# Substitutions in a minibinder against Csm2

The target was the CRISPR system Cms protein Csm2.

Target sequence: MTNNNQNRNNNNYNKNNNQNNKAITPSKNPTTGEIDIEKTIKENKNNMPTTTQLRLLLSNSVIVKNKIELEKNTKNNEDYKISEELQNEIKYLLIKHIYQCGRDESIKRFDEGFDISKKLKEISDSKLKFDQYYRYLEEIVAYVKYYKG

Starting binder sequence: MSEEEKNFYEAAETIRKFLPIVLEKYPEWTDEDIDELLRLMLEELKKLKPDETPDEFKRKLYNVVLKVEKKRKAQ

Predicted starting complex, target first:
Amino acid sequence: MTNNNQNRNNNNYNKNNNQNNKAITPSKNPTTGEIDIEKTIKENKNNMPTTTQLRLLLSNSVIVKNKIELEKNTKNNEDYKISEELQNEIKYLLIKHIYQCGRDESIKRFDEGFDISKKLKEISDSKLKFDQYYRYLEEIVAYVKYYKG
Amino acid sequence: MSEEEKNFYEAAETIRKFLPIVLEKYPEWTDEDIDELLRLMLEELKKLKPDETPDEFKRKLYNVVLKVEKKRKAQ
């Protein structure tokens, strides 16, 4: 039974003139191409989610970070790769974030502006990439606190 | 990009497109029903085959929805 083929089922009823005012437009360093986190948040302050809205992602990320640190310290190996079990925890972190993007337009715009889902997909078994993601998120939350708080 | 990474990217994209459809179809599902859905989706991601197509994975996601609804109605 396929009830989604009706013309009146449209998720685009909000194509009004306010769409561009809600987007988060990243400010990028022209030399490196990296997002200037502080400038982006300052210039998009009203469109950023609050720290309360970001808390779930940050809290879930801290849990995974602590498990990775414990695993690395236990193995004490310069060639440490994140175990398959903890890679699955990162995948779950991604799934939960994707769900929140579908539920909360502010989180969706944040994801699109800061490439959160893309960064999470890229971690794989790399502790370096996980740490880069975590530091990036931590910095975002700090600036949101500063400019919105 | 390895084939495992490509399959993961495609599966995550499939989930991203799939979730809004489920949420629209089942507005009565509780937070617990959603938590179960997301946990079961993770289990399917863990079983992802190297050559699995997006259509094959989408069928697994439909089975996950059926499991959640069956458990929900049994209560």

All structures, and every verdict on whether binding rose, fell or held, were computed rather than measured.

## 1. A12V and R16M

The first mutant altered two residues in binder helix 1. Ala12 had grazed target Leu94, Ile98 and Lys121, and Arg16 had rested against target Ile98. As a result of the two substitutions, predicted affinity decreased sharply, and the starting design remained the parent. No reliable binding arrangement emerged. Branched valine may have crowded a tight space, but the two effects could not be separated.

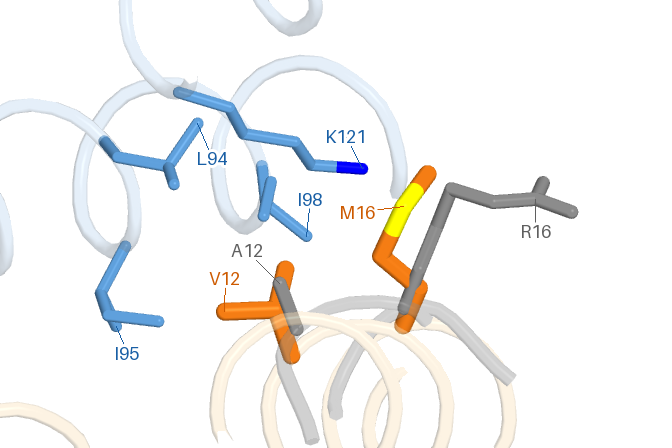
A12V and R16M are shown near target Leu94, Ile95, Ile98 and Lys121, with old side chains gray, new ones orange and target residues blue. In every panel, a dashed line is a polar contact in that particular model; the text follows the consensus of the predictions, so the two can differ.

## 2. Y9S

Binder Tyr9, in helix 1, had leaned on target Lys121. Taken on its own, Y9S appeared to favor binding in the prediction, and this mutant became the parent. Ser9 only brushed the lysine, so added contact did not explain the gain. A small polar side chain may have suited this charged neighbor better than a bulky ring.

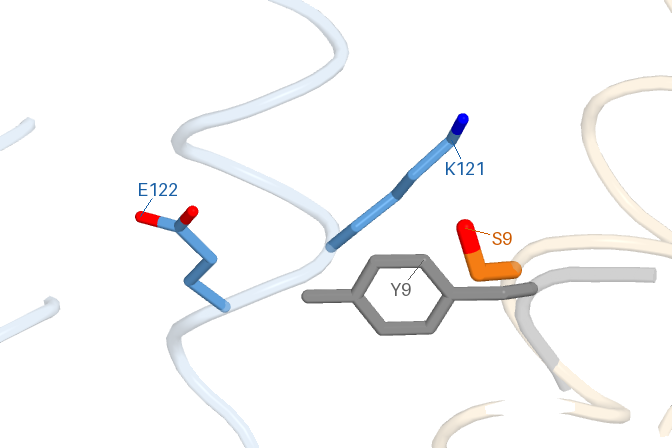
Y9S is shown beside target Lys121 and Glu122.

## 3. P20V and L38S

Binder Pro20, in helix 1, had made no consistent target contact, whereas Leu38, in helix 2, had lain against target Ile95, Lys96 and Tyr99. The double mutant's affinity was estimated to be far lower than the parent's, and it was discarded. Its position on the target was uncertain. Lost hydrophobic packing at binder position 38 was a plausible cause, although replacing the proline could also have reshaped helix 1.

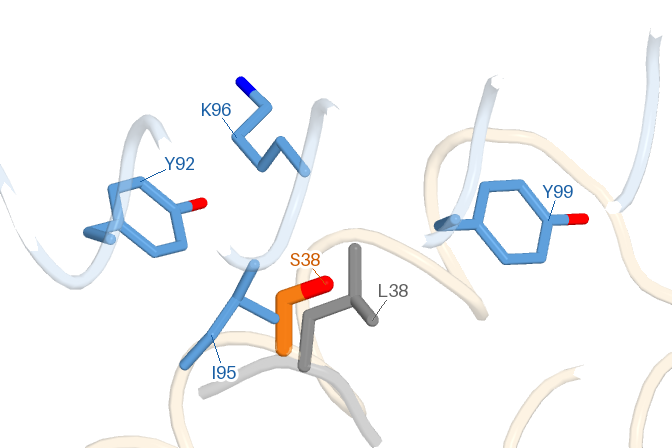
L38S is shown with target Tyr92, Ile95, Lys96 and Tyr99.

## 4. L38Q

This mutant changed only binder Leu38, the partner of target Ile95, Lys96 and Tyr99. With L38Q swapped in, the design ended up a much weaker binder by prediction, and the parent was retained. No dependable complex was obtained. Glutamine is similar to leucine in bulk, suggesting that its polar amide was unsuited to this largely nonpolar patch.

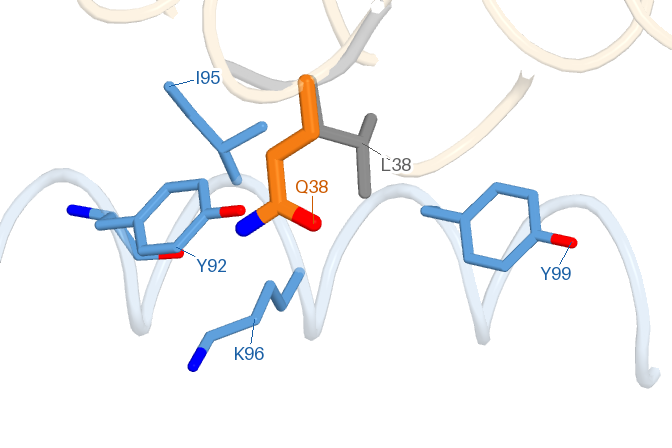
L38Q is overlaid on the parent's pose, near target Tyr92, Ile95, Lys96 and Tyr99.

## 5. R16Y and L23M

In binder helix 1, Arg16 had contacted target Ile98, and Leu23 had met target Tyr99 and Arg103. Together, R16Y and L23M made modelled binding much weaker, and neither was kept.

Tyr16 reached target Leu94, Ile98 and Lys121, Met23 added target Gly102, and the binder shifted. Its Ser2 formed a hydrogen bond to target Glu84, but its Glu5 pressed against that same negatively charged residue. Binder Phe8 lost target Leu94 and Lys121, and binder Leu19 lost target Ile98. The lost packing and charge repulsion probably outweighed the new contacts.

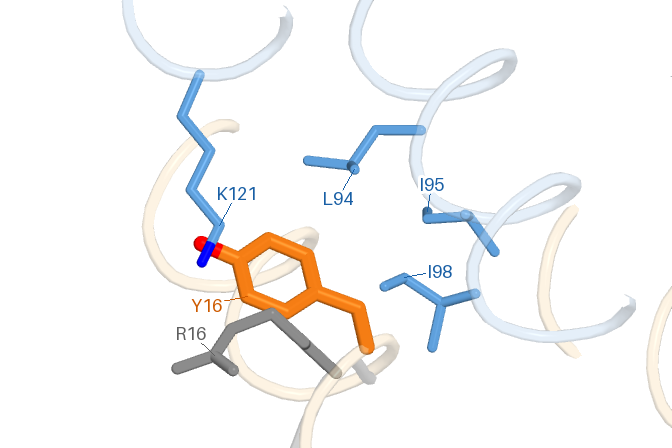
R16Y is shown with target Leu94, Ile95, Ile98 and Lys121, with the parent overlaid on the new pose.

## 6. F8W and L23W

Two residues of binder helix 1 became tryptophan. Phe8 had sat against target Lys91, Leu94 and Lys121, and Leu23 against target Tyr99 and Arg103. The predicted direction of binding was downward, so the parent stood. Trp8 lost target Lys121, while Trp23 added target Gly102. The larger ring may have fitted poorly at position 8, though this mutant alone could not establish that.

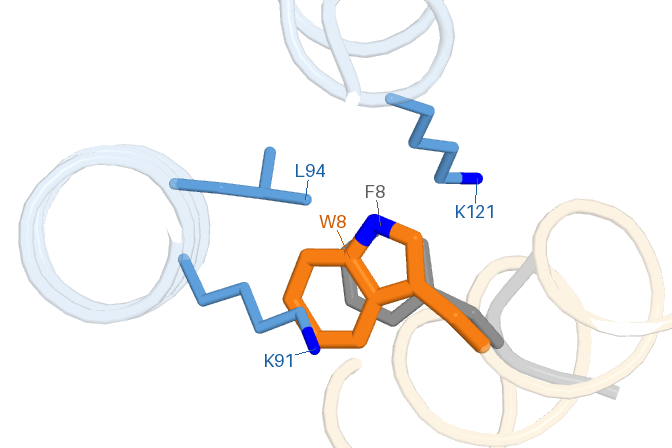
F8W is shown among target Lys91, Leu94 and Lys121.

## 7. I34V

Binder Ile34, in helix 2, had touched target Tyr99. After I34V, computed affinity roughly held, and the parent was unchanged. Valine still reached the tyrosine, although binder Leu23 lost contact with target Arg103. The extra carbon of isoleucine seemed dispensable.

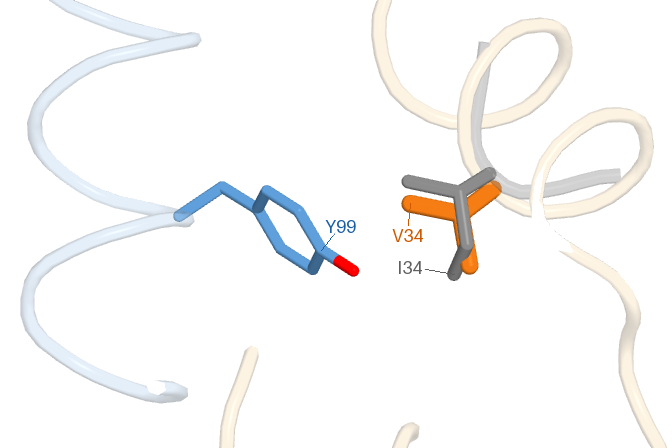
I34V is shown next to target Tyr99.

## 8. L23F and L45Q

Binder Leu23 had adjoined target Tyr99 and Arg103, and Leu45, in binder helix 2, had rested on target Ile95. Taken together, L23F and L45Q appeared to disfavor binding in the model and were dropped. Phe23 kept both partners and added target Gly102, whereas Gln45 only skimmed target Lys91 and Ile95. Poorer hydrophobic cover for Ile95 was a likely reason, but neither substitution was tested alone.

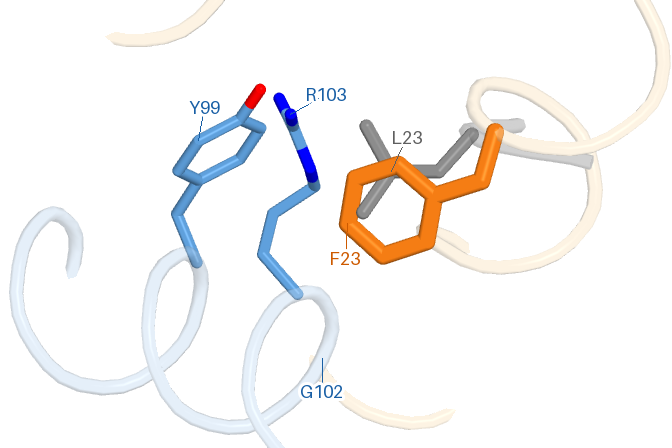
L23F is shown with target Tyr99, Gly102 and Arg103.

## 9. F8S

Serine replaced binder Phe8, whose ring had lain among target Lys91, Leu94 and Lys121. The mutant's affinity was estimated to be far below that of the parent, which was retained. The binder could not be placed with confidence. Serine was presumably too small and polar to cover the leucine and the hydrocarbon stems of the lysines.

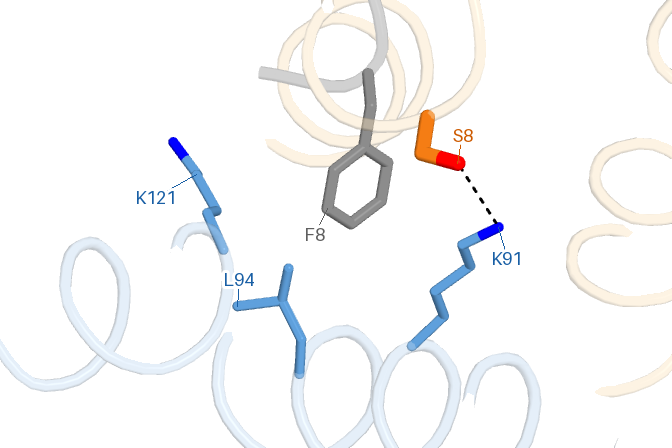
F8S is shown with target Lys91, Leu94 and Lys121.

## 10. L23W

Binder Leu23, the neighbor of target Tyr99 and Arg103, was next changed alone. With L23W swapped in, the design was predicted to bind much like the parent and was not adopted. Trp23 kept those contacts and added target Gly102, suggesting room for a large side chain but little reward. This result pointed to F8W as the source of the loss in mutant 6.

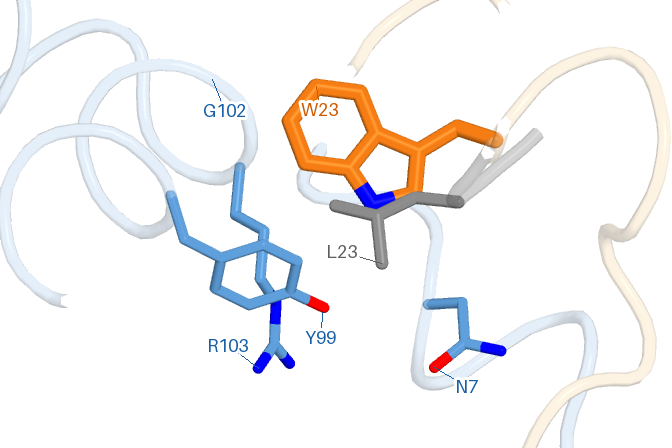
L23W is shown near target Asn7, Tyr99, Gly102 and Arg103.

## 11. F8L and L19P

In binder helix 1, Phe8 had engaged target Lys91, Leu94 and Lys121, and Leu19 had spanned target Ile98 and Tyr99. F8L with L19P made predicted binding far weaker, and the pair was rejected. No trustworthy pose resulted. Proline, which lacks a backbone amide hydrogen, may have disrupted the helix, and leucine may have been a poor substitute for the flat ring.

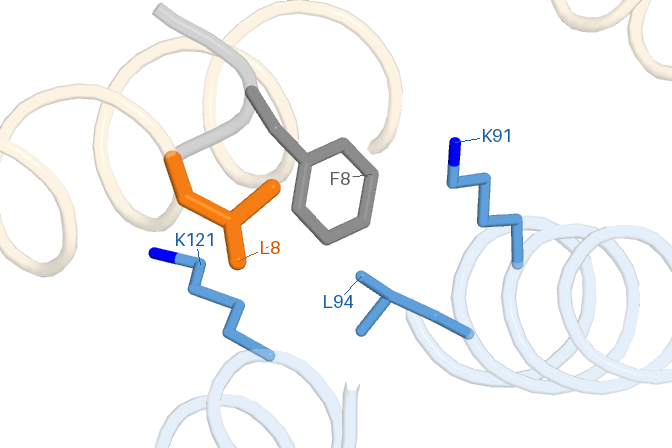
F8L is superimposed on the parent's pose, beside target Lys91, Leu94 and Lys121.

## 12. E13P and K46R

Binder Glu13, in helix 1, had lightly contacted target Lys121, and binder Lys46, in helix 2, had leaned on target Asn88. The computed direction of binding was steeply downward, leaving the parent in place. The new contacts could not be defined. Because K46R preserved a long, positive side chain, proline within the helix was the likelier cause, although it was not isolated.

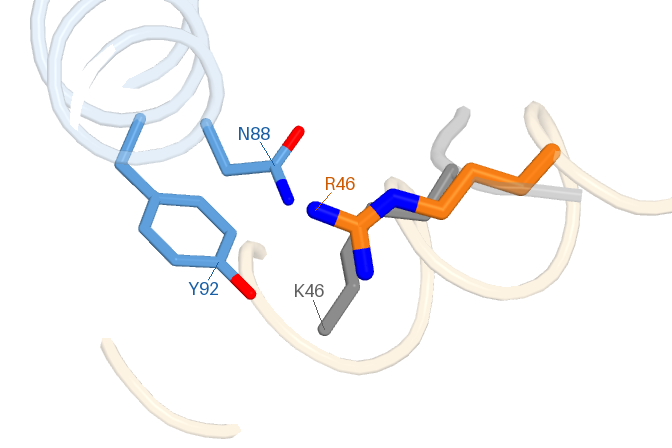
K46R is shown beside target Asn88 and Tyr92.

## 13. F8E and L38D

An acidic residue entered each of binder helices 1 and 2. Phe8 had contacted target Lys91, Leu94 and Lys121, and Leu38 had contacted target Ile95, Lys96 and Tyr99. As a result of these substitutions, predicted affinity decreased greatly, and the mutant was set aside. No convincing complex formed in the model. Any attraction to the lysines apparently failed to offset placing charges against nonpolar surface.

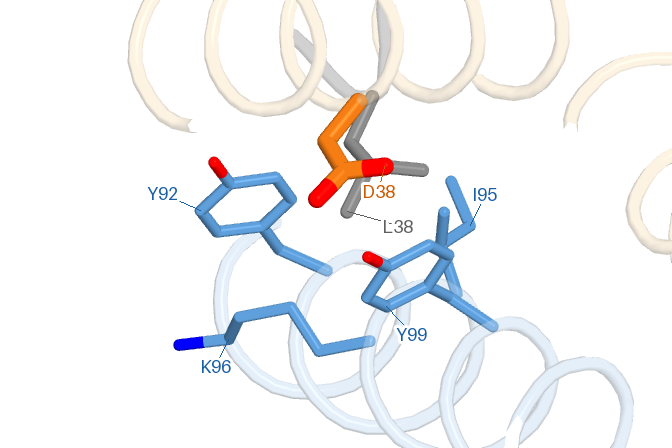
L38D is laid onto the parent's pose, with target Tyr92, Ile95, Lys96 and Tyr99.

## 14. I15F and M41E

Binder Ile15, in helix 1, had pressed on target Ile95, which Met41, in binder helix 2, had just reached. Taken together, I15F and M41E appeared to disfavor modelled binding strongly, and neither was carried forward.

Phe15 contacted target Ile95 and Ile98, and Glu41 lay against Ile95. Binder Glu5 gained a hydrogen bond to target Ser124, while binder Leu42 lost target Lys91. Holding a carboxylate against isoleucine may have cost more than the added contacts returned, and crowding by the new ring was also possible.

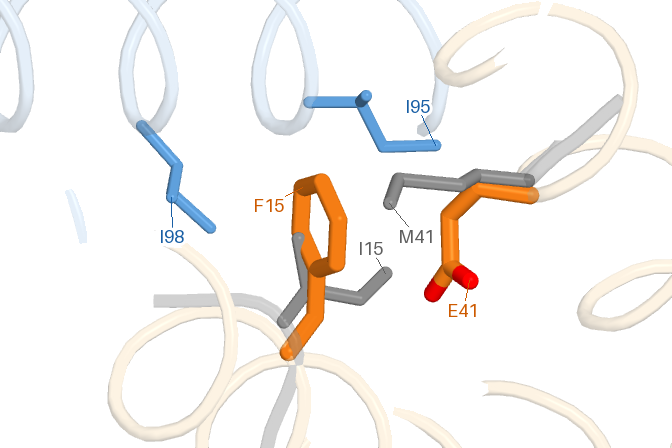
I15F and M41E are shown with target Ile95 and Ile98.

## 15. F8M

Methionine replaced binder Phe8 at its site among target Lys91, Leu94 and Lys121. The mutant's affinity was estimated to be far lower than the parent's, so phenylalanine stayed. Met8 retained only target Lys91. Hydrophobicity alone therefore seemed insufficient, and the shape of the phenyl ring probably mattered.

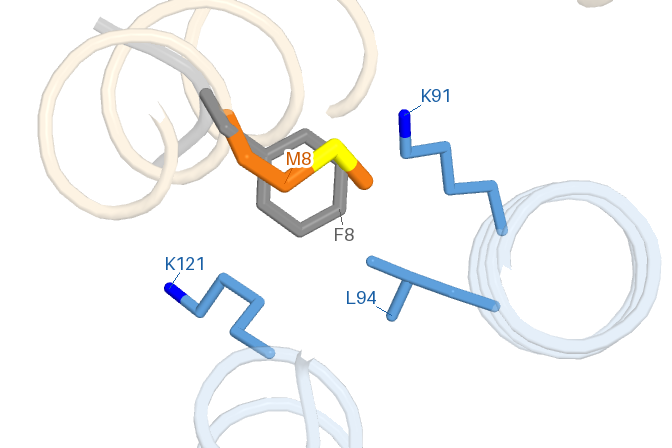
F8M is shown near target Lys91, Leu94 and Lys121.

## 16. R16M and L19M

In binder helix 1, Arg16 had touched target Ile98, and Leu19 had touched target Ile98 and Tyr99. With both methionines swapped in, the design ended up a stronger binder by prediction and became the parent.

Met16 kept target Ile98 and added Cys101 and Lys108, while Met19 preserved the leucine's contacts. Target Lys121 gained a hydrogen bond from binder Ser9 and packing from binder Ala12, and binder Ile15 moved from target Ile95 to Ile98. Flexible, uncharged side chains may have let the helix settle more closely while removing a positive charge near target Lys108. Neither substitution could be credited alone, but the result suggested that the loss in mutant 1 arose from A12V or its pairing with R16M.

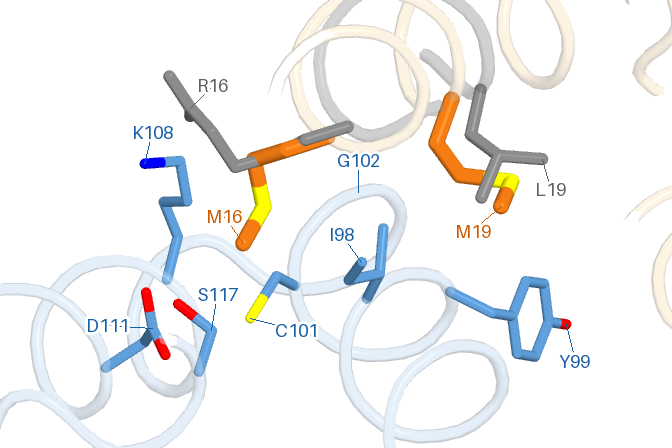
R16M and L19M are shown with target Ile98, Tyr99, Cys101, Gly102, Lys108, Asp111 and Ser117.

## Final design and target preferences

The best design carried Y9S, R16M and L19M. It was predicted to bind far better than the starting design, with a confidently modelled interface.

Final binder sequence: MSEEEKNFSEAAETIMKFMPIVLEKYPEWTDEDIDELLRLMLEELKKLKPDETPDEFKRKLYNVVLKVEKKRKAQ

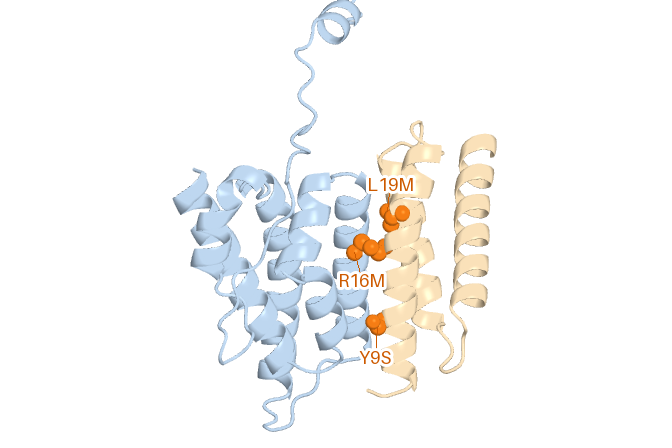
The final complex is shown with the target pale blue, the binder pale orange and the side chains that differ from the start as orange spheres.

The predictions favored hydrophobic cover, supplied by two binder helices, over the helical target surface around Leu94, Ile95, Ile98 and Tyr99. Binder Phe8 and Leu38 were the clearest anchors, since every mutant that altered either fared worse. Ile15, Met16 and Met19 of the binder gathered around target Ile98, while its Leu42 and Leu45 covered target Ile95. Beside target Lys121, the favored arrangement was a small, hydrogen-bonding Ser9, a closely packed Ala12 and a salt bridge from Glu13. Binder position 23 tolerated tryptophan and position 34 valine, without predicted benefit.

The predictions argued against polar or charged residues at binder positions 8 and 38, and against even methionine or tryptophan in place of Phe8. Less certainly, because the evidence came from double mutants, they disfavored polar replacements at positions 41 and 45, valine at 12, tyrosine at 16 and new prolines within helix 1.